# Fitting a nanobody to a PhnB-like protein

How do you cover a surface where aromatic rings and methionines lie among polar and charged groups? Burying the oily parts tends to help, but a polar group stripped of water needs a new partner. That is the problem posed by this site on a PhnB-like domain-containing protein from Bacillales.

Target sequence: MTSKLTPYITLEGNTKDAIQFYEQAIGAKVLSLITYGEMPDMPSTFTDDYKSLVAHAKLQVGESELMFSDAPWGSPIADGKRVTICITSNEVEQSKRIYDALQQGGQVNIPFKEEPFSPGFGDVTDKFGITFQIFTEFQN

Starting nanobody: QLQLVESGGGLVQAGGSLRLSCTASGSTVPMGWFRQGPGKEREFVAVIYWSGSFTYYVDSVKGRFTISRDNAKNTLYLQMNSLKSEDTAVYYCAAIDPFFFLFHYWGKGTRVTVSS

Predicted structure:
Amino acid sequence: MTSKLTPYITLEGNTKDAIQFYEQAIGAKVLSLITYGEMPDMPSTFTDDYKSLVAHAKLQVGESELMFSDAPWGSPIADGKRVTICITSNEVEQSKRIYDALQQGGQVNIPFKEEPFSPGFGDVTDKFGITFQIFTEFQN
Amino acid sequence: QLQLVESGGGLVQAGGSLRLSCTASGSTVPMGWFRQGPGKEREFVAVIYWSGSFTYYVDSVKGRFTISRDNAKNTLYLQMNSLKSEDTAVYYCAAIDPFFFLFHYWGKGTRVTVSS
Repeated sequence: MTSKLTPYITLEGNTKDAIQFYEQAIGAKVLSLITYGEMPDMPSTFTDDYKSLVAHAKLQVGESELMFSDAPWGSPIADGKRVTICITSNEVEQSKRIYDALQQGGQVNIPFKEEPFSPGFGDVTDKFGITFQIFTEFQN
Repeated sequence: QLQLVESGGGLVQAGGSLRLSCTASGSTVPMGWFRQGPGKEREFVAVIYWSGSFTYYVDSVKGRFTISRDNAKNTLYLQMNSLKSEDTAVYYCAAIDPFFFLFHYWGKGTRVTVSS
């Protein structure tokens, strides 16, 4: 029923510095942070610099949340992808309805489907040029 | 479970060409190629997003290598032209989950040897 909106910010390797800055500037508090090197299947041949980059972080800012990552594999950020809006729900059918509405006249970046990390996930840039990640949480 | 299977490696003379393929058992974006030369760390080569609208290459291969994908066949390609001895490496197909970036998926690699 209720959807949650979370800004998702992708940076080019300086996410830890950005988080520290936002802790001071806007009172952000780190809720979780996982680096690429902390993942269970990370090949040992990757550099220490890459392993230290942020795979995913979530911050609390007042009553709101922010998500962060460093772009994977040292890649630059695609145009229009630095800040995206994650729409989270706990119902796949609601997520599908939102995704279908947003894609009308837009561009499909990732088709909405079941993924190992979500019972329903898609990524769409709407007709106004705004990119949304449509994310369904697994129910406990 | 995502599985990646590479093919197309081999022995080639400098100036020659090879085309690598990687078949994925599920949808993933982005996908890319990495390589590990003798005595070196694994390095990034190229990435492509599912839509194909974004590609990015390490400077040493720009203009010589082309990454592409065929989403209907769930297959990633790397066309390697004007090969140099420095391109000798094991080439790995890679994918990452598109939201959490928590899961890196790797193939077993395919060997490319460029002889002078």

Every structure here is modelled, and every binding outcome is a prediction drawn from it, not a measurement. Numbering is sequential along each chain, with no antibody scheme. Each trial alters the template, the best nanobody so far, whose three binding loops are CDR1, CDR2 and CDR3.

## The CDR3 tip and the surroundings of target W73

Problem 1: What happens with F to S at positions 99 and 100, plus F to R at position 101?

Solution: Predicted binding is reduced. In the template, CDR3's F99 lies against target Y8, M67, C86, F117, F121, Q133 and F135. F100 meets target H56, F117 and F135, and F101 meets target Y36, A55, S69 and P72. The variant cannot be placed reliably, plausibly because so much nonpolar surface disappears at once.

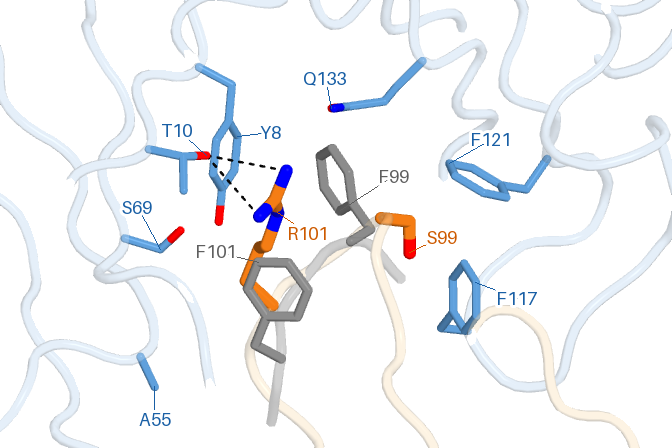
Binder F to S at position 99 and F to R at position 101, old side chains gray and new orange, with target residues including Y8, S69 and F117 in blue. Throughout, dashed lines are the polar contacts of just the one model drawn; the text follows the consensus of the predictions, so the two can differ.

Problem 2: How does M to F at position 31, at the end of CDR1, fare?

Solution: It scores below the template. M31 only grazes target W73. A rigid ring may fit less easily than flexible methionine, but there is no dependable pose to check.

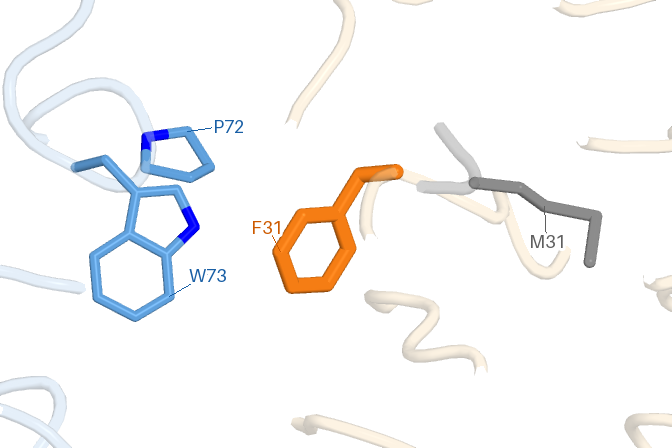
Binder M to F at position 31, with target P72 and W73.

Problem 3: What about M to F at position 31, V to Y at position 47 and F to I at position 99?

Solution: The predicted effect is negative. The substitutions alter both V47's packing on target W73 and F99's broad aromatic contact. The new arrangement is uncertain, and the substitution at 31 is already unfavorable alone.

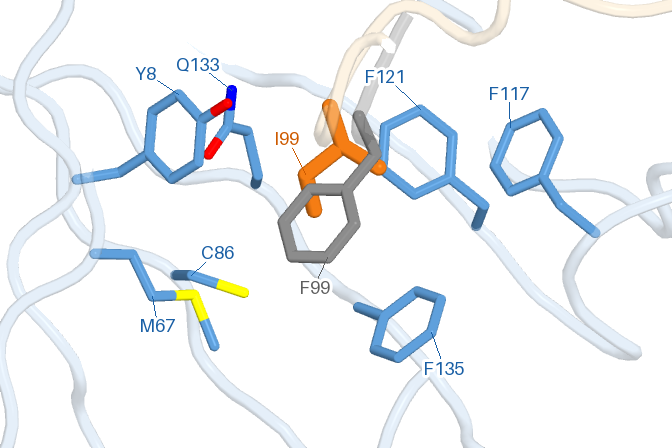
Binder F to I at position 99, with target Y8, F117, F121 and their neighbors.

Problem 4: What follows from M to D at position 31, F to L at position 54 and A to L at position 94?

Solution: This variant comes out behind in the prediction, without a trustworthy pose. The template's F54 rests on target P76 and A78, and A94 on target W73. Added charge or bulk near that tryptophan could be responsible, though the effects cannot be separated.

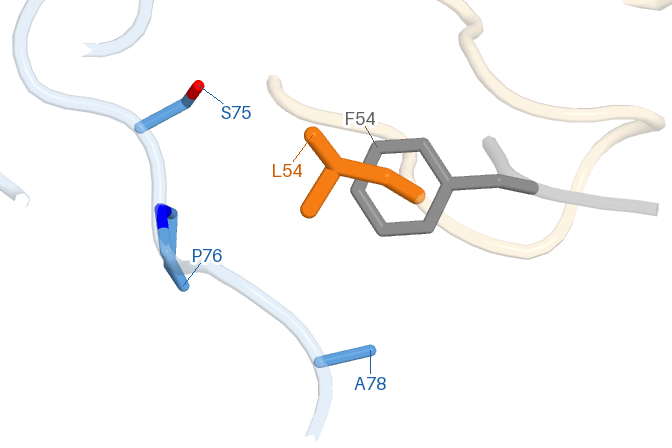
Binder F to L at position 54, with target S75, P76 and A78.

## CDR1

Problem 5: What does V to D at position 29 do?

Solution: Predicted binding is improved, and D29 joins the template. V29 has no consistent partner, whereas D29 touches target I110. Binder S27 and R42 gain backbone hydrogen bonds to target K113 and T45 respectively, and binder P30 settles against target W73. No salt bridge to D29 appears, so the benefit may come from how the loop sits.

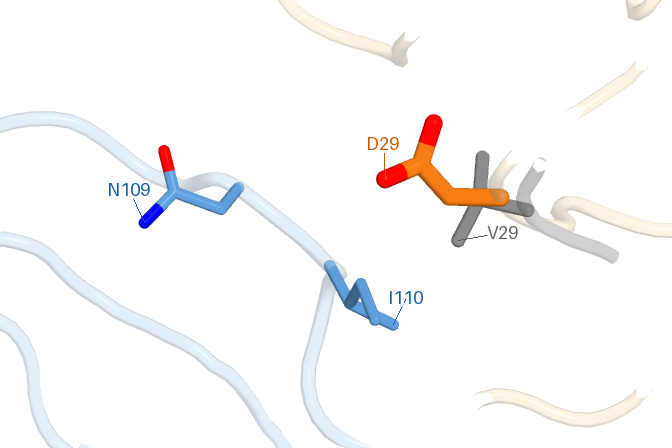
Binder V to D at position 29, with target N109 and I110.

Problem 6: How about P to G at position 30?

Solution: The variant scores far below the template and has no reliable placement. Glycine removes the ring that lies on target W73 and frees the backbone, either of which could be costly in this template.

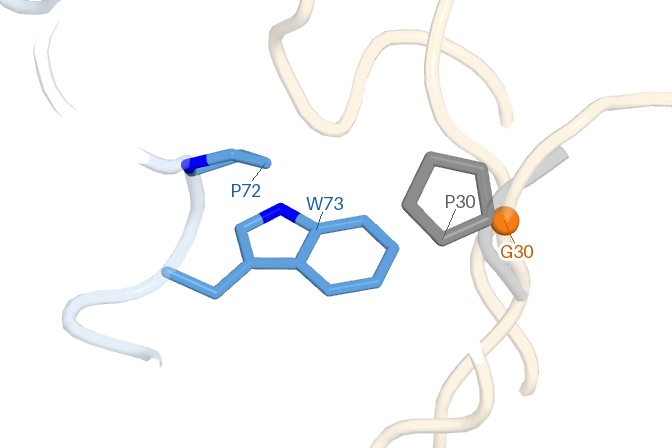
Binder P to G at position 30, laid onto the earlier pose beside target P72 and W73.

Problem 7: What comes of P to K at position 30, F to I at position 54 and I to S at position 96?

Solution: Predicted binding is greatly reduced. All three original residues touch one target loop: P30 at W73, F54 at P76, I77 and A78, and I96 at P72 and W73. Poorer nonpolar coverage is a possible cause, but the new contacts are unresolved.

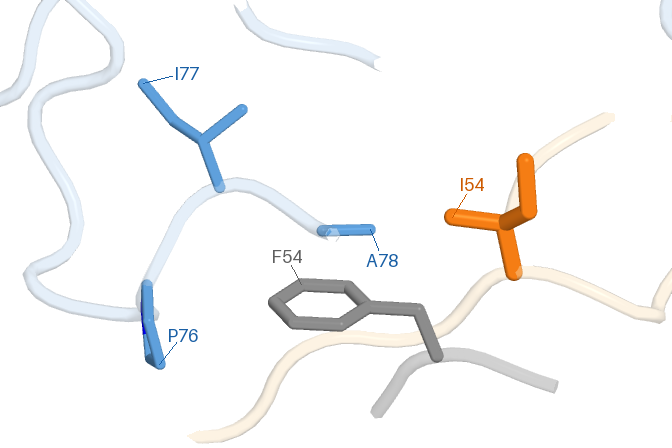
Binder F to I at position 54, with target P76, I77 and A78.

Problem 8: Where does D to I at position 29 land?

Solution: It comes out behind in the prediction. I29 loses the contact with target I110, and binder S27 its backbone bond to target K113. Gains elsewhere, including a hydrogen bond from binder H104 to target Y50, do not compensate. Both valine and isoleucine trail aspartate, suggesting that branched, oily side chains suit this spot less well.

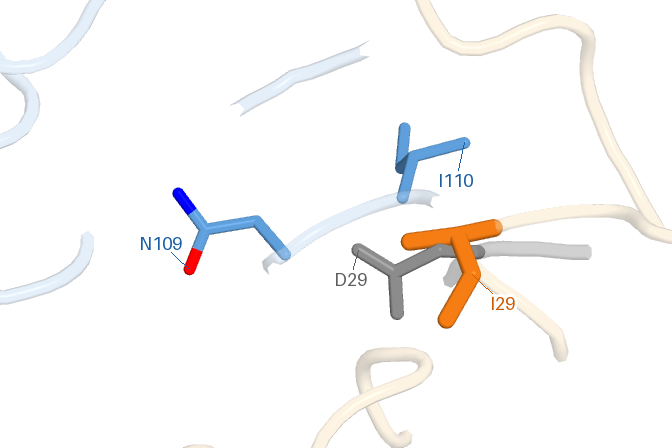
Binder D to I at position 29, with target N109 and I110.

## CDR3 and the neighboring framework

Problem 9: What is the effect of A to Y at position 95, at the base of CDR3?

Solution: The nanobody is predicted to bind more weakly. A95 just brushes target W73, while Y95 hydrogen bonds to target E115. However, binder E41 and R42 lose contacts with target T45, and binder F54 with target A78. Accommodating the ring may cost more than its bond returns.

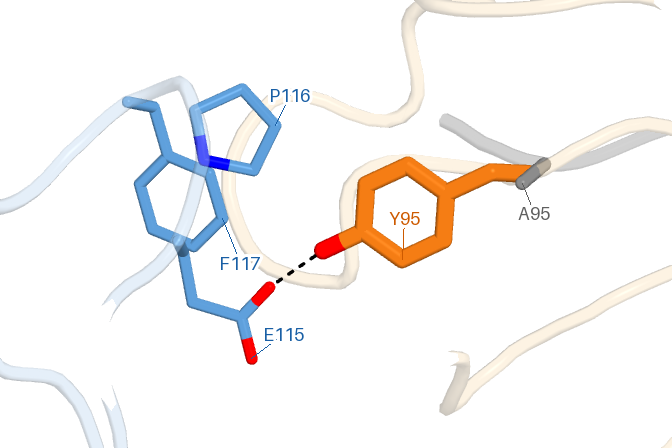
Binder A to Y at position 95 near target E115, P116 and F117, with the old binder laid onto the new pose.

Problem 10: And F to P at position 99?

Solution: The predicted effect is strongly negative, with no convincing pose. F99 combines extensive packing with a backbone hydrogen bond to target Y8. Proline lacks both the aromatic ring and a backbone NH, and its rigidity may also distort the loop.

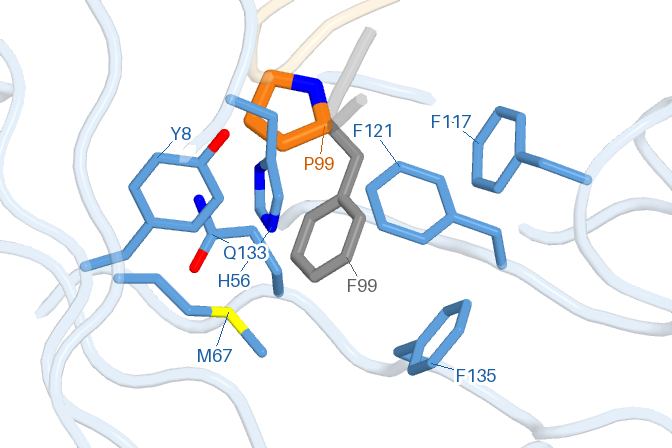
Binder F to P at position 99, laid onto the earlier pose among target residues including Y8, F117 and F135.

Problem 11: What does P to K at position 98 bring?

Solution: It scores below the template. P98 sits against target I110, F117 and F121, whereas K98 meets target P72 and hydrogen bonds to S69. Binder F99 also loses its bond to target Y8 and its packing on F117, suggesting that the loop is drawn off its hydrophobic seat.

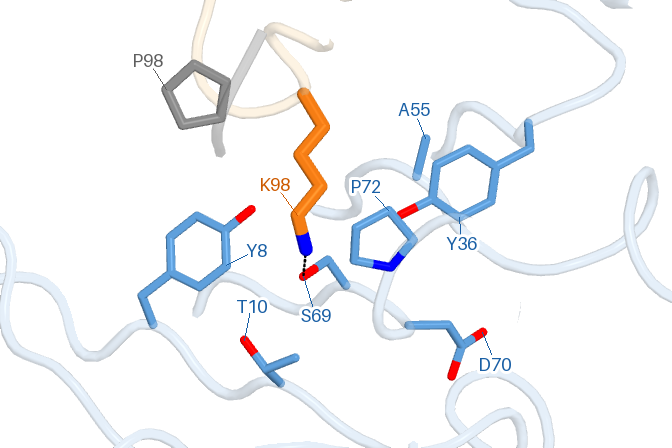
Binder P to K at position 98 near target Y8, S69 and P72, with the old binder laid onto the new pose.

Problem 12: How does G to L at position 32, just after CDR1, compare?

Solution: Predicted binding is reduced. Leucine presses on target W73, which glycine hardly reaches, but binder A94 loses its own contact there. The added bulk seems to displace existing packing.

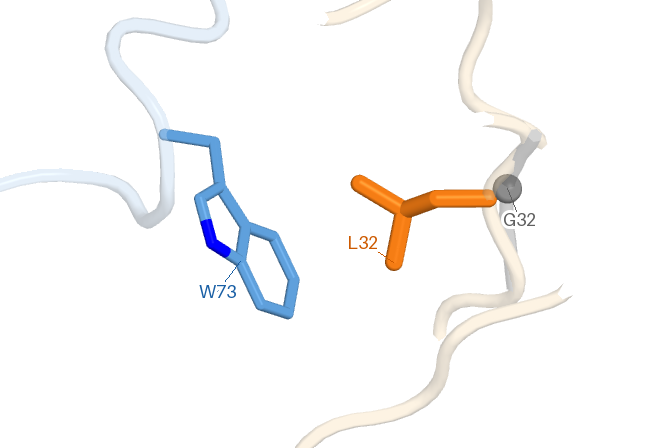
Binder G to L at position 32, with target W73.

Problem 13: What about G to R at position 32, Y to V at position 56 and F to Y at position 99?

Solution: Predicted binding is essentially unchanged, so the template stays. In a shifted pose, R32 hydrogen bonds to target S75 and the backbone of P76. V56 keeps target P76 but loses S75, and Y99 retains only target F117. New polar contacts, including binder S27's bond with target E115, may offset the lost packing.

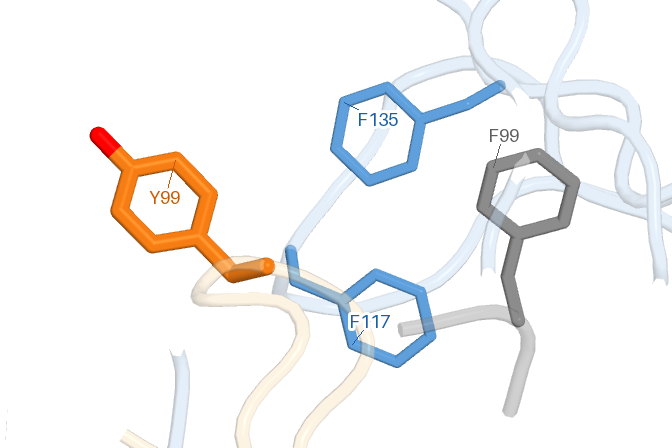
Binder F to Y at position 99 near target F117 and F135, with the old binder laid onto the new pose.

## CDR2 and the surrounding loops

Problem 14: What happens with Y to K at position 49, in CDR2?

Solution: The variant comes out far behind in the prediction and cannot be positioned with confidence. Y49 only skims target P72 and S75, so its contacts do not explain so large a drop.

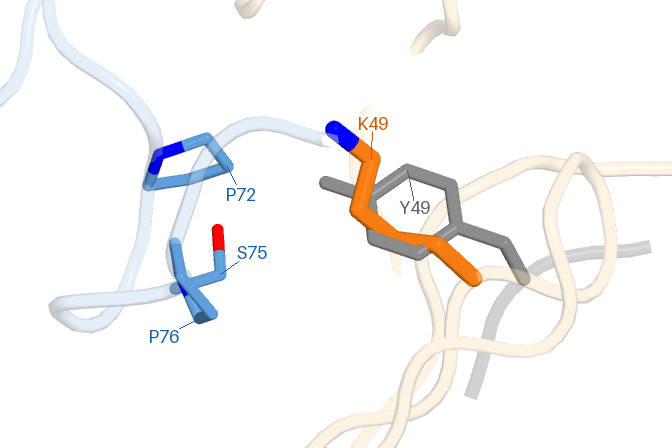
Binder Y to K at position 49, with target P72, S75 and P76.

Problem 15: How does H to R at position 104, late in CDR3, fare?

Solution: It is predicted to bind much more weakly. H104 lightly touches target Y36, M42, Y50 and W73. A long, charged side chain may fit poorly among them, though no reliable pose confirms this.

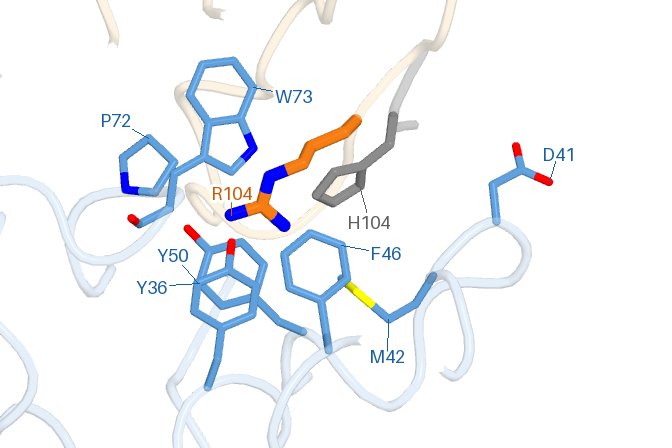
Binder H to R at position 104, laid onto the earlier pose near target Y36, M42, Y50 and W73.

Problem 16: What does F to R at position 54 do?

Solution: The predicted effect is negative. F54 spans target P76, I77 and A78, while R54 keeps only A78. Binder Y49 gains a hydrogen bond to target S75, but binder P30 loses its packing on target W73. This nonpolar stretch appears to prefer the ring.

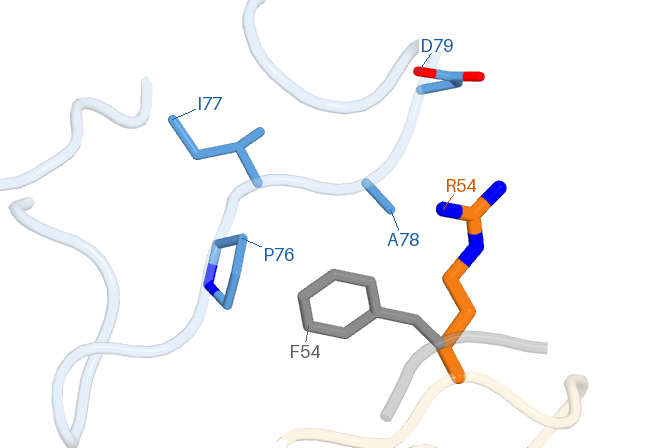
Binder F to R at position 54, with target P76, I77, A78 and D79.

Problem 17: And W to R at position 50?

Solution: Predicted binding falls sharply. W50 lies across target V108, N109 and P111. Arginine probably cannot replace that broad face, although its placement is uncertain.

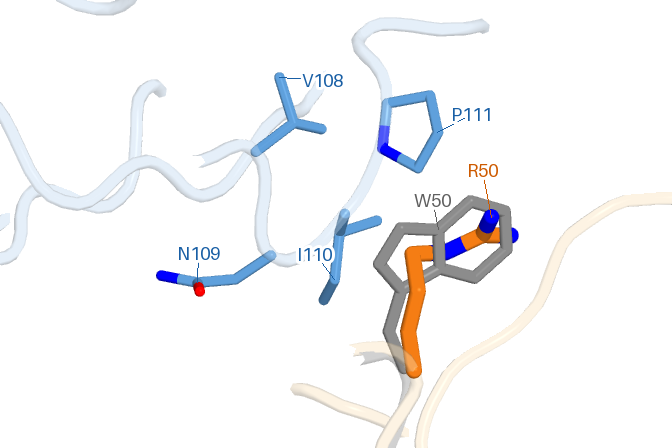
Binder W to R at position 50, laid onto the earlier pose beside target V108, N109, I110 and P111.

Problem 18: What comes of P to G at position 30, Y to N at position 49 and F to K at position 101?

Solution: The variant scores far above the template, and all three substitutions are kept. K101 preserves packing on target Y36 and A55, gives up P72 and hydrogen bonds to S69, as suits a hydrocarbon chain with a polar tip. G30 and N49 make only glancing contact around target W73.

The pose shifts too. Binder D29 moves from target I110 to P72, binder F54 gains target F46 and W73, and binder F34 loses target F46. No single substitution can take the credit. Since G30 alone is strongly unfavorable, its effect appears to depend on its companions.

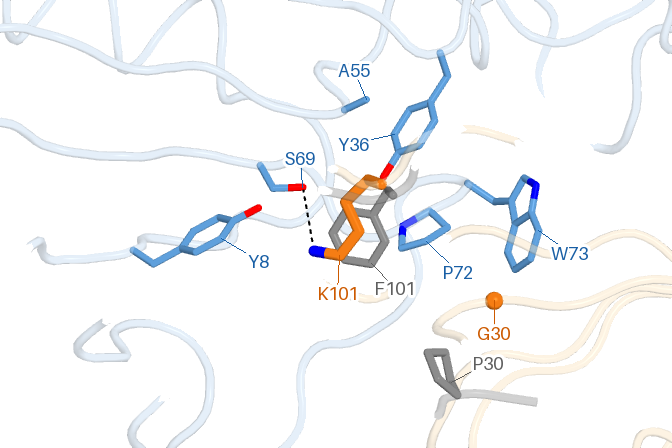
Binder F to K at position 101 and P to G at position 30, with target residues including Y36, A55, S69 and W73.

## The whole interface

The best design comes from trial 18 and is predicted to bind far more tightly than the start, with a confidently modelled interface. It carries D29, G30, N49 and K101.

Final nanobody: QLQLVESGGGLVQAGGSLRLSCTASGSTDGMGWFRQGPGKEREFVAVINWSGSFTYYVDSVKGRFTISRDNAKNTLYLQMNSLKSEDTAVYYCAAIDPFFKLFHYWGKGTRVTVSS

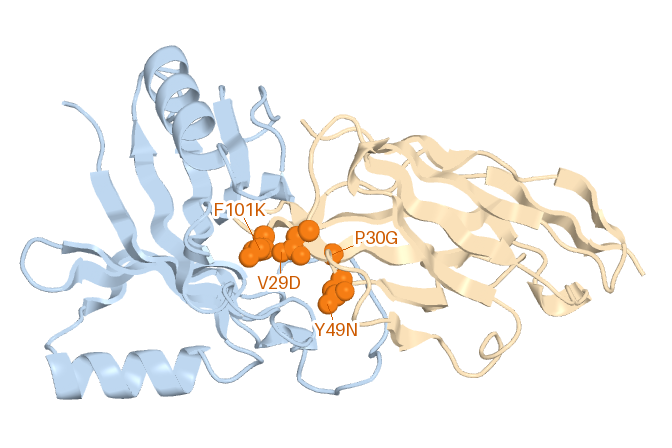
The final complex, target pale blue and binder pale orange, with side chains that differ from the start as orange spheres.

The predictions favor a hydrophobic CDR3 center, with binder P98, F99 and F100 covering the patch around target F117, F121 and F135, and F99's backbone bonded to target Y8. Beside it, they favor lysine at 101 reaching target S69, at least together with G30 and N49. In CDR2, they favor aromatic faces: W50 by target N109, and F54 against target F46, W73, S75 and P76. In CDR1, they prefer aspartate at 29 to valine or isoleucine, with nearby S27 bonding to target K113 and E115.

They argue against proline at binder position 99, lone substitutions that add bulk at 31, 32 or 95, and lone substitutions that put a positive charge at 49, 50, 54, 98 or 104. In these models, a new hydrogen bond is most promising when the central hydrophobic packing survives alongside it.